# Shaping a minibinder against a Dabb family protein

The binder covers a mixed surface on a Dabb family protein from Acidobacteriota, where helices lie beside the strands of a sheet. Aliphatic and aromatic side chains form a hydrophobic patch, with polar and acidic residues around it. All structures and binding outcomes here come from computation, and none has been measured.

Target sequence: MIRHIVLFKFNSNVTEAERAAVVAGFKAMPAAIAEIRDLEAGLNVVASPRAYDLALIVTFANRQDLERYVTHPAHLPAAQRGIDACAHIVSVDYETMH

Starting binder, 71 residues: MVEVEARSVEEAREKLEEYPRIVRRYEIYGERESEDGYEIVIRDEDGNEIELYVEGASGEDVRKLLLLYLI

A model of the two together, with the target as the first chain:
Amino acid sequence: MIRHIVLFKFNSNVTEAERAAVVAGFKAMPAAIAEIRDLEAGLNVVASPRAYDLALIVTFANRQDLERYVTHPAHLPAAQRGIDACAHIVSVDYETMH
Amino acid sequence: MVEVEARSVEEAREKLEEYPRIVRRYEIYGERESEDGYEIVIRDEDGNEIELYVEGASGEDVRKLLLLYLI
């Protein structure tokens, strides 16, 4: 399986309501994107100098399903909302047995 | 090398739908601002390259477009 992890740091002017809307946008994707095997999105609850604000964790069966996900029509609006709200975005993709 | 020319960010997005492997994971290999638009070269882990030119776009517009595929 492929695990896709994205960490986001929000712009300083982004409200709690706007942050929740970004999370809700990601959580709505599995209903429209069959390639998603599992999805978790959550806001950080531990303050630290190195903490990011939001994690998106998505699991795919293989690399091909990940490739279909990134161009899927239901992905783009959710991804755009995240990009517009965030100052920094980093990611990692790795193979896993689970 | 694939050359993609677009007259807008929306047209670029439509054309990039044909290259899901390259846009999914890439490094920026070169960028250039011109009077008429913005050019960016991206390269995947296998050495496949897209040279993308977007007329009327800023560097910010093009980088935000490409970032969509990494989310």

At the outset, the binder's last residue, Ile71, nestles among the target's Phe8, Phe26, Ala79, Ile83 and Ile89. The binder's third helix lies against target Leu76, Ala79 and Ile83, while its second meets target Glu67 and reaches Asp93.

Each mutant is made from the running best, initially the starting design, and compared with it. Headings name binder residues.

## Tyrosine in place of Arg13 and Lys64, alanine in place of Leu70

This mutant is predicted to bind less strongly and is set aside. Arg13 originally rests on target Leu76 and Lys64 on target Ile83, while Leu70 grazes the sheet. The mutant has no reliable modelled placement, so its contacts cannot explain the result.

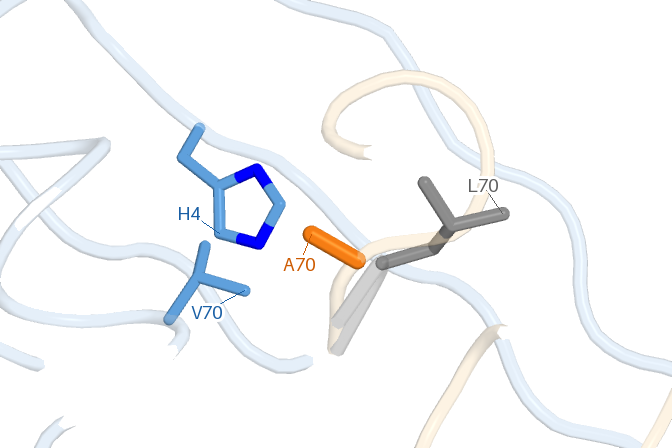
Alanine in place of binder Leu70 near target His4 and Val70, with the old side chain gray, the new one orange and target residues blue. These views use one predicted model apiece and draw its polar contacts as dashes; the description keeps to bonds found in a majority of the models.

## Leucine in place of Arg13, histidine in place of Pro20, glutamine in place of Leu68

Against the running best, the computed outcome is negative for binding. Again, the position on the target is uncertain. Leu68 normally covers target Leu76, Ala79 and Ile83, so polar glutamine is a plausible liability, though the other substitutions could contribute.

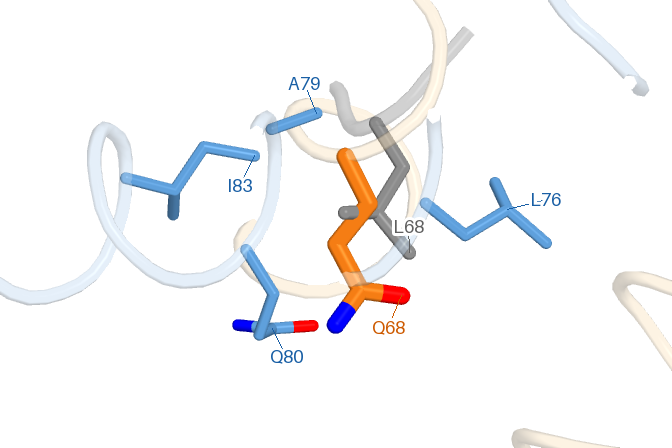
Glutamine in place of binder Leu68, overlaid on the earlier pose, with target Leu76, Ala79, Gln80 and Ile83.

## Lysine in place of Glu17, valine in place of Ile71

These substitutions are expected to make a better binder, and both are carried forward. Lys17 brushes target Thr71, where glutamate had no steady contact. Val71 keeps isoleucine's hydrophobic neighbors and its backbone hydrogen bonds to target His4 and Tyr69. Some contacts elsewhere disappear, including binder Glu45's salt bridge to target Arg63, so the gain has no obvious structural explanation.

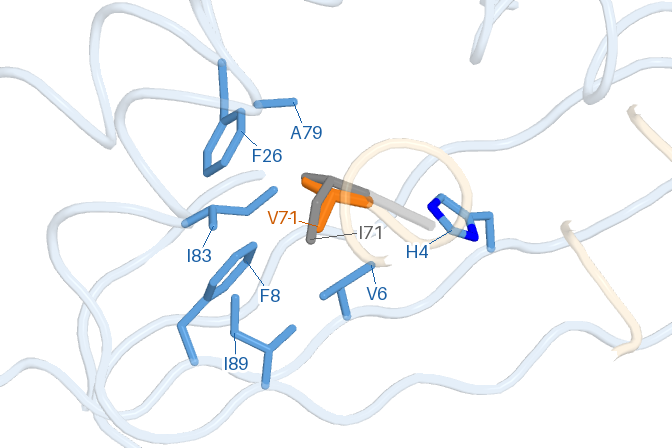
Valine in place of binder Ile71 among target His4, Val6, Phe8, Phe26, Ala79, Ile83 and Ile89.

## Valine in place of Pro20, phenylalanine in place of Tyr69

Incorporating this pair is predicted to boost affinity greatly, making it the running best. In the second helix, Val20 retains proline's contact with target Glu67 and adds Thr71. From the third, Phe69 settles against that same threonine, which tyrosine only skimmed. Binder Lys17 also gains a hydrogen bond to the threonine's backbone. Closer nonpolar packing around its methyl group may explain the improvement.

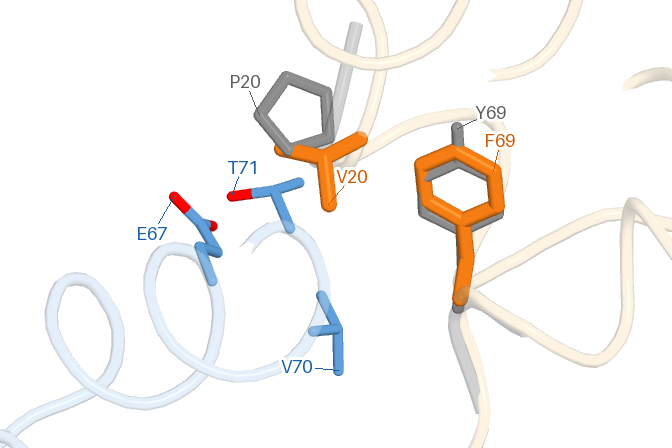
Valine and phenylalanine in place of binder Pro20 and Tyr69, beside target Glu67, Val70 and Thr71.

## Threonine in place of Leu67, glutamine in place of Leu68

The expected effect is strongly unfavorable for binding. Thr67 loses leucine's contact with target Ile83, and Gln68 leaves target Leu76, Ala79 and Gln80, only grazing Ile83 and residues beyond it. The whole binder shifts, pulling Lys17 from target Thr71 toward Gln80 and Asp84. The leucines appear to hold the binder in position, which polar replacements do poorly.

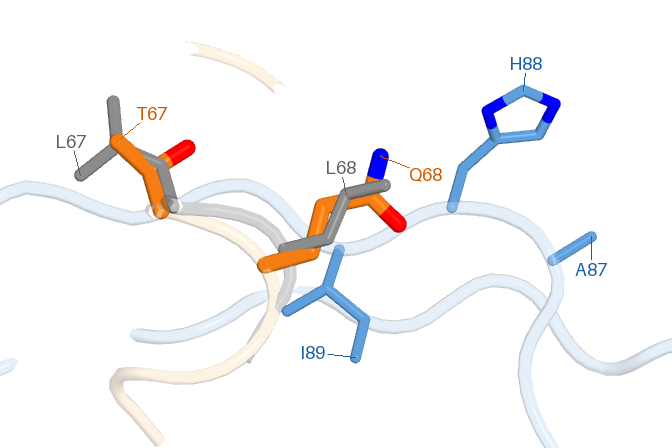
Threonine and glutamine in place of binder Leu67 and Leu68, with the old binder overlaid on the new pose near target Ala87, His88 and Ile89.

## Methionine in place of Phe69

The methionine mutant is predicted to bind less strongly. Where the ring sat against target Thr71, methionine makes only glancing contact with Val70 and Thr71. This lone substitution suggests that hydrophobicity is not enough. Tyrosine's ring also fitted loosely, so phenylalanine in particular seems to suit the site.

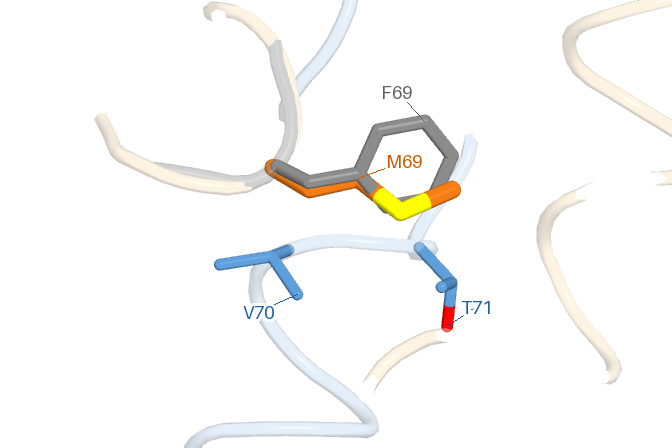
Methionine in place of binder Phe69 beside target Val70 and Thr71.

## Isoleucine in place of Val2, proline in place of Glu18, serine in place of Arg21

The computed outcome is positive for binding, and all three are kept. Positions 2 and 18 make no steady target contact before or after. Ser21 gives up arginine's salt bridge and packing with target Glu67, so that bridge seems dispensable. Proline might stiffen its loop, but the contacts leave the gain unexplained.

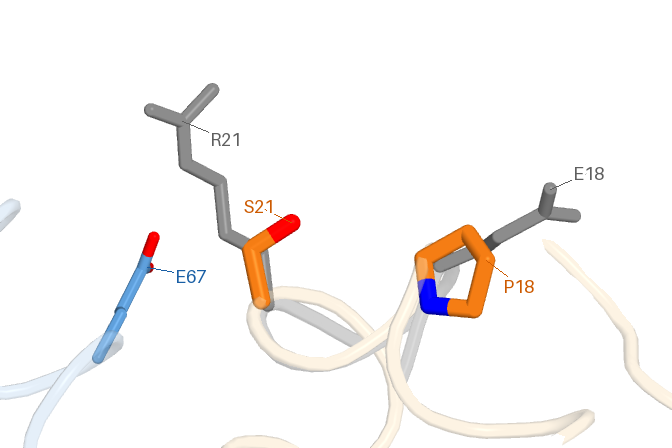
Serine and proline in place of binder Arg21 and Glu18, with target Glu67.

## Alanine in place of Lys17 and Val20, arginine in place of Lys64

This is modelled as a far poorer binder than the running best. Arg64 preserves lysine's packing on target Ile83 and salt bridge to Asp84. The visible losses cluster around target Thr71: Ala17 lacks the hydrogen bond, Ala20 hardly reaches it, and binder Phe69 loses its packing there. The short alanines may leave this site underfilled.

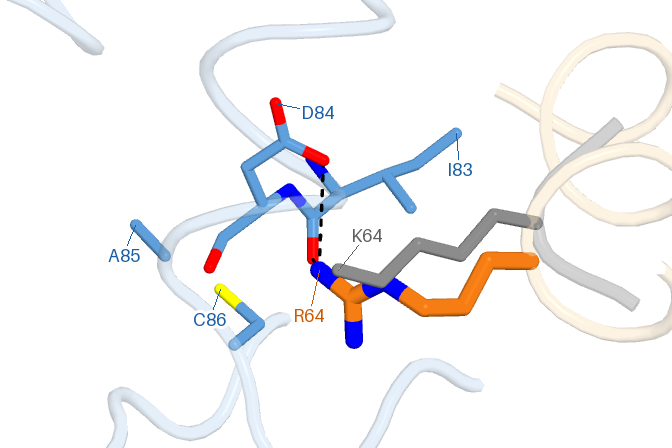
Arginine in place of binder Lys64 near target Ile83, Asp84, Ala85 and Cys86.

## Asparagine in place of Ser21, isoleucine in place of Leu67

Incorporating these is expected to reduce affinity. Asn21 skims target Glu67 as serine does, and Ile67 still meets target Ile83. The contacts offer no explanation, although isoleucine's branching near the backbone generally suits helices less well than leucine's shape.

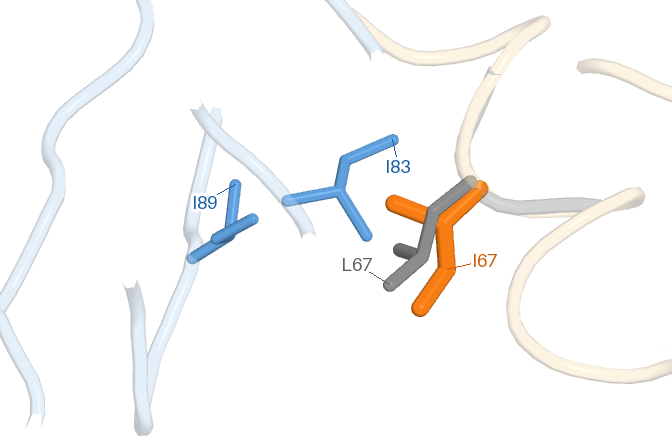
Isoleucine in place of binder Leu67 beside target Ile83 and Ile89.

## Glutamate in place of Lys17, arginine in place of Glu39, isoleucine in place of Val71

The predicted effect is unfavorable for binding. Glu17 still touches target Thr71 but cannot donate lysine's hydrogen bond to its backbone, a plausible cost. Ile71 matches valine's contacts, and position 39 stays out of the interface. Undoing the earlier substitutions at 17 and 71 supports that pair without separating their contributions.

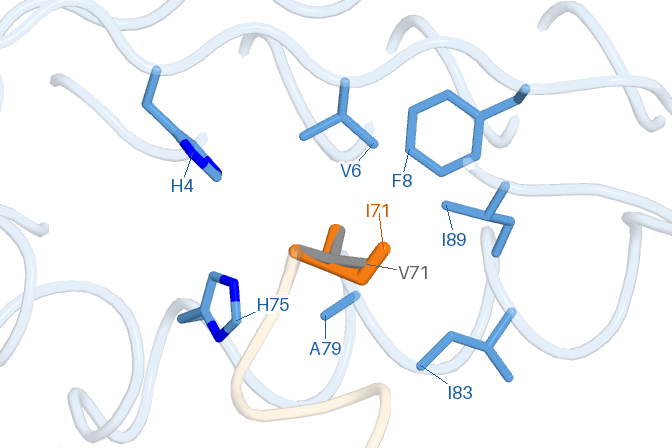
Isoleucine in place of binder Val71 among target His4, Val6, Phe8, His75, Ala79, Ile83 and Ile89.

## Tyrosine in place of Arg13, glutamate in place of Arg24, methionine in place of Leu68

This mutant is predicted to bind much less strongly. Tyr13 stays on target Leu76 and adds a hydrogen bond to the backbone of Val70, while Met68 keeps leucine's partners. Glu24 trades the salt bridge to target Asp93 for one to Arg63, but sits close to negatively charged Glu67. That repulsion may contribute, along with the loss of binder Lys17's hydrogen bond.

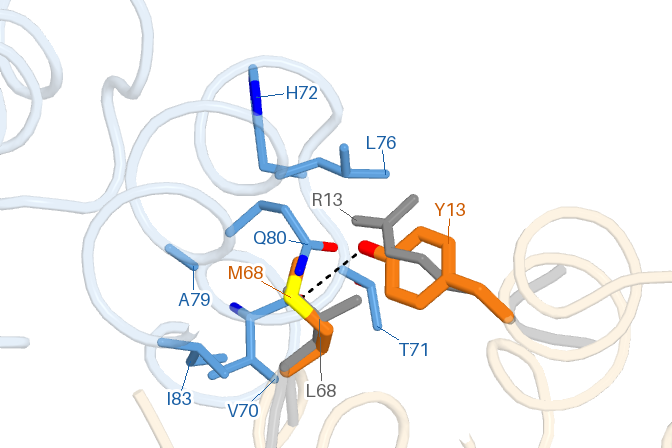
Methionine and tyrosine in place of binder Leu68 and Arg13, along target Val70, Thr71, His72, Leu76, Ala79, Gln80 and Ile83.

## Glycine in place of Lys64, methionine in place of Leu68, arginine in place of Leu70

The computed outcome is strongly negative for binding. Gly64 forfeits the salt bridge to target Asp84 and most of the contact with Ile83, and glycine may also loosen the third helix. Met68 retains leucine's contacts, and Arg70 grazes the target's sheet as leucine does. Either could still contribute, but position 64 shows the evident loss.

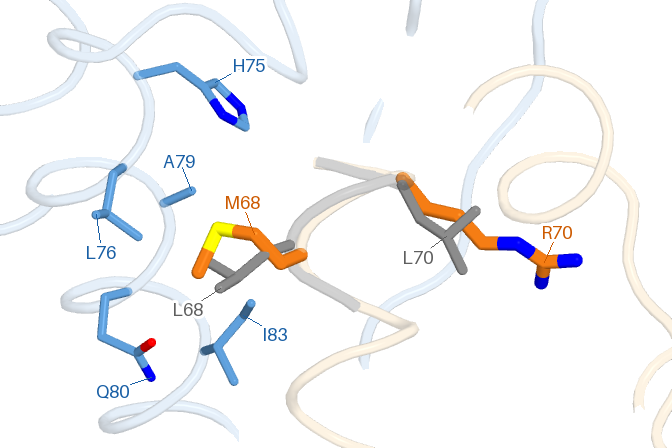
Methionine and arginine in place of binder Leu68 and Leu70, with target His75, Leu76, Ala79, Gln80 and Ile83.

## Glycine in place of Val20, histidine in place of Lys64, valine in place of Leu68

These are expected to make a much poorer binder. Gly20 loses target Glu67 and Thr71, and binder Phe69 also slips off the threonine. His64 keeps target Ile83 without the bridge to Asp84, and shorter Val68 misses target Ala79 and Gln80. The interface thins in several places, so no single substitution can be blamed.

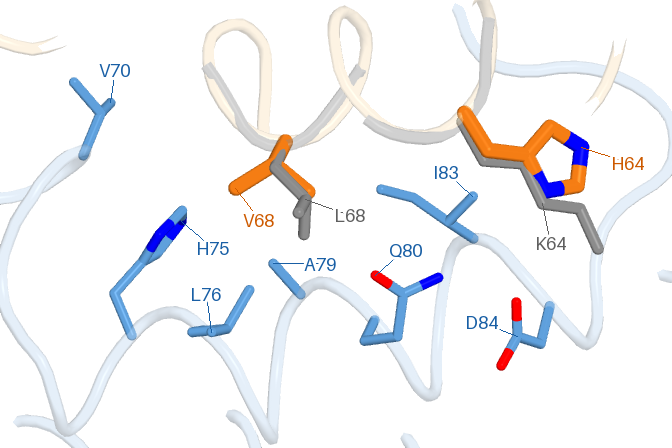
Valine and histidine in place of binder Leu68 and Lys64, near target Val70, His75, Leu76, Ala79, Gln80, Ile83 and Asp84.

## Glutamate in place of Gly30

Incorporating glutamate is predicted to leave affinity about the same, so glycine stays. Neither residue makes steady target contact from this position in the binder's second strand.

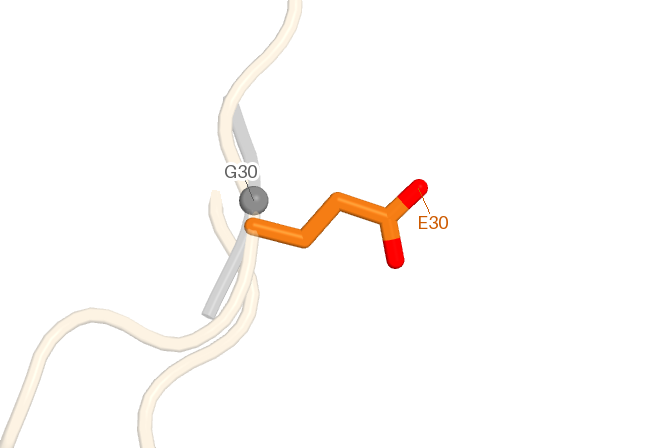
Glutamate in place of binder Gly30, with no target residue close enough to draw.

## Methionine in place of Arg24

The expected effect is roughly neutral for binding, and arginine is retained. Methionine loses the salt bridge to target Asp93 but keeps Leu66 and adds packing on Glu67 and Val70. Nonpolar contact apparently compensates, which suggests the position does not require a positive charge.

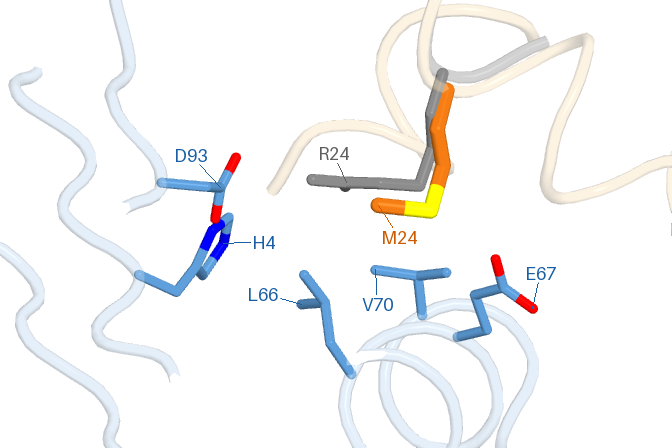
Methionine in place of binder Arg24 among target His4, Leu66, Glu67, Val70 and Asp93.

## Isoleucine in place of Lys17, alanine in place of Val20

This mutant is predicted to bind less strongly. Ile17 touches target Thr71 but cannot supply the hydrogen bond, and Ala20 keeps target Glu67 while losing Thr71. A new backbone hydrogen bond from binder Ser21 to Glu67 seems insufficient compensation.

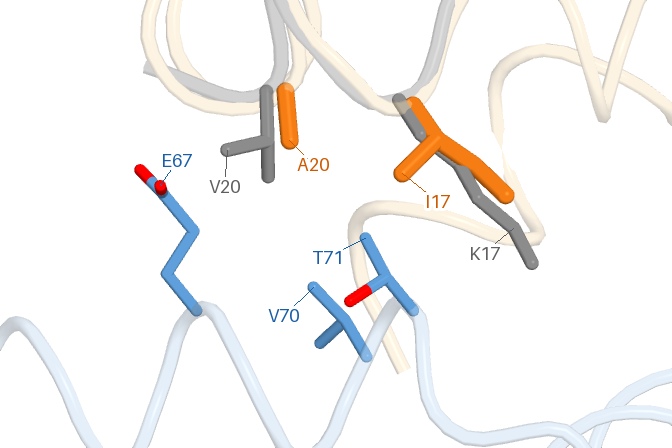
Alanine and isoleucine in place of binder Val20 and Lys17, beside target Glu67, Val70 and Thr71.

## Arginine in place of Asp36

The computed outcome is essentially flat for binding, and aspartate stays. This loop position has no steady target contact with either charge, which may be why the reversal matters little.

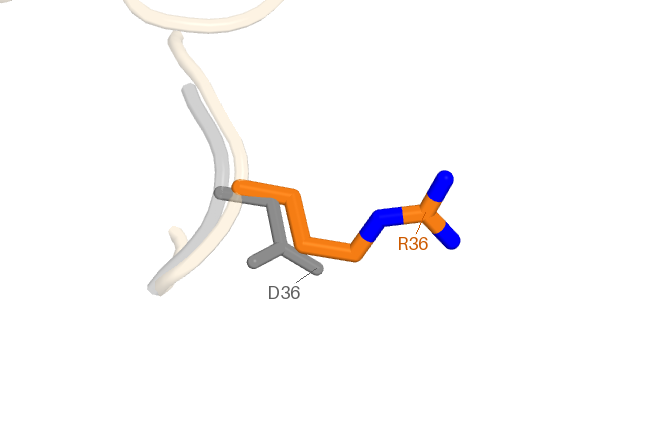
Arginine in place of binder Asp36, with no target residue near enough to show.

## Serine in place of Tyr26

This is modelled as a better binder than the running best, and serine is kept. Neither side chain makes steady target contact from this loop, so the contacts do not explain the gain.

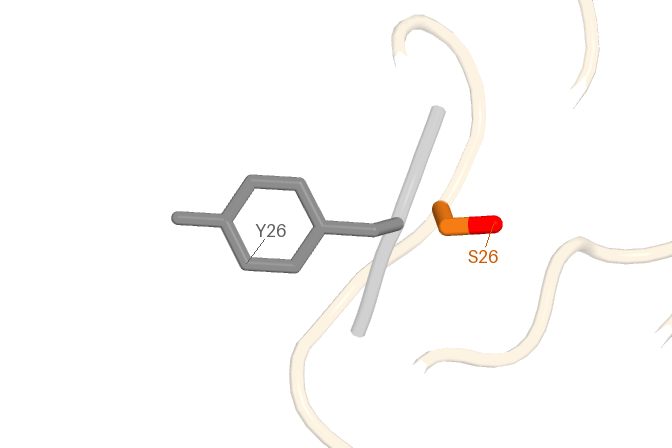
Serine in place of binder Tyr26, with no target residue within drawing range.

## What this target wants from a binder

The best design overall carries Ile2, Lys17, Pro18, Val20, Ser21, Ser26, Phe69 and Val71. It is predicted to bind far better than the start, with a confidently modelled interface.

Final binder: MIEVEARSVEEAREKLKPYVSIVRRSEIYGERESEDGYEIVIRDEDGNEIELYVEGASGEDVRKLLLLFLV

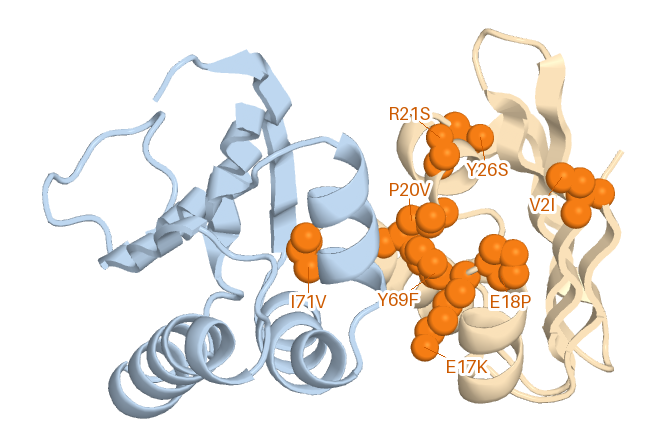
The final complex, with the target pale blue, the binder pale orange and side chains that differ from the start as orange spheres.

The predictions favor a small hydrophobic residue at binder position 71, tucked among target Phe8, Ala79, Ile83 and Ile89, with backbone hydrogen bonds to His4 and Tyr69. They favor leucines at 67 and 68 over the target's helical patch from Leu76 to Ile83, flanked by binder Arg13 on Leu76 and binder Lys64 paired with Asp84.

Around target Thr71, the favored binder residues are Val20 and Phe69 for packing and Lys17 as a hydrogen bond donor. Position 24 accepts arginine or methionine against target Leu66.

The predictions discourage polar residues at 67 and 68, very small ones at 20 or 64, glutamate at 17 or 24, and methionine at 69. Only the last is tested alone, so the others remain inferences from combined substitutions.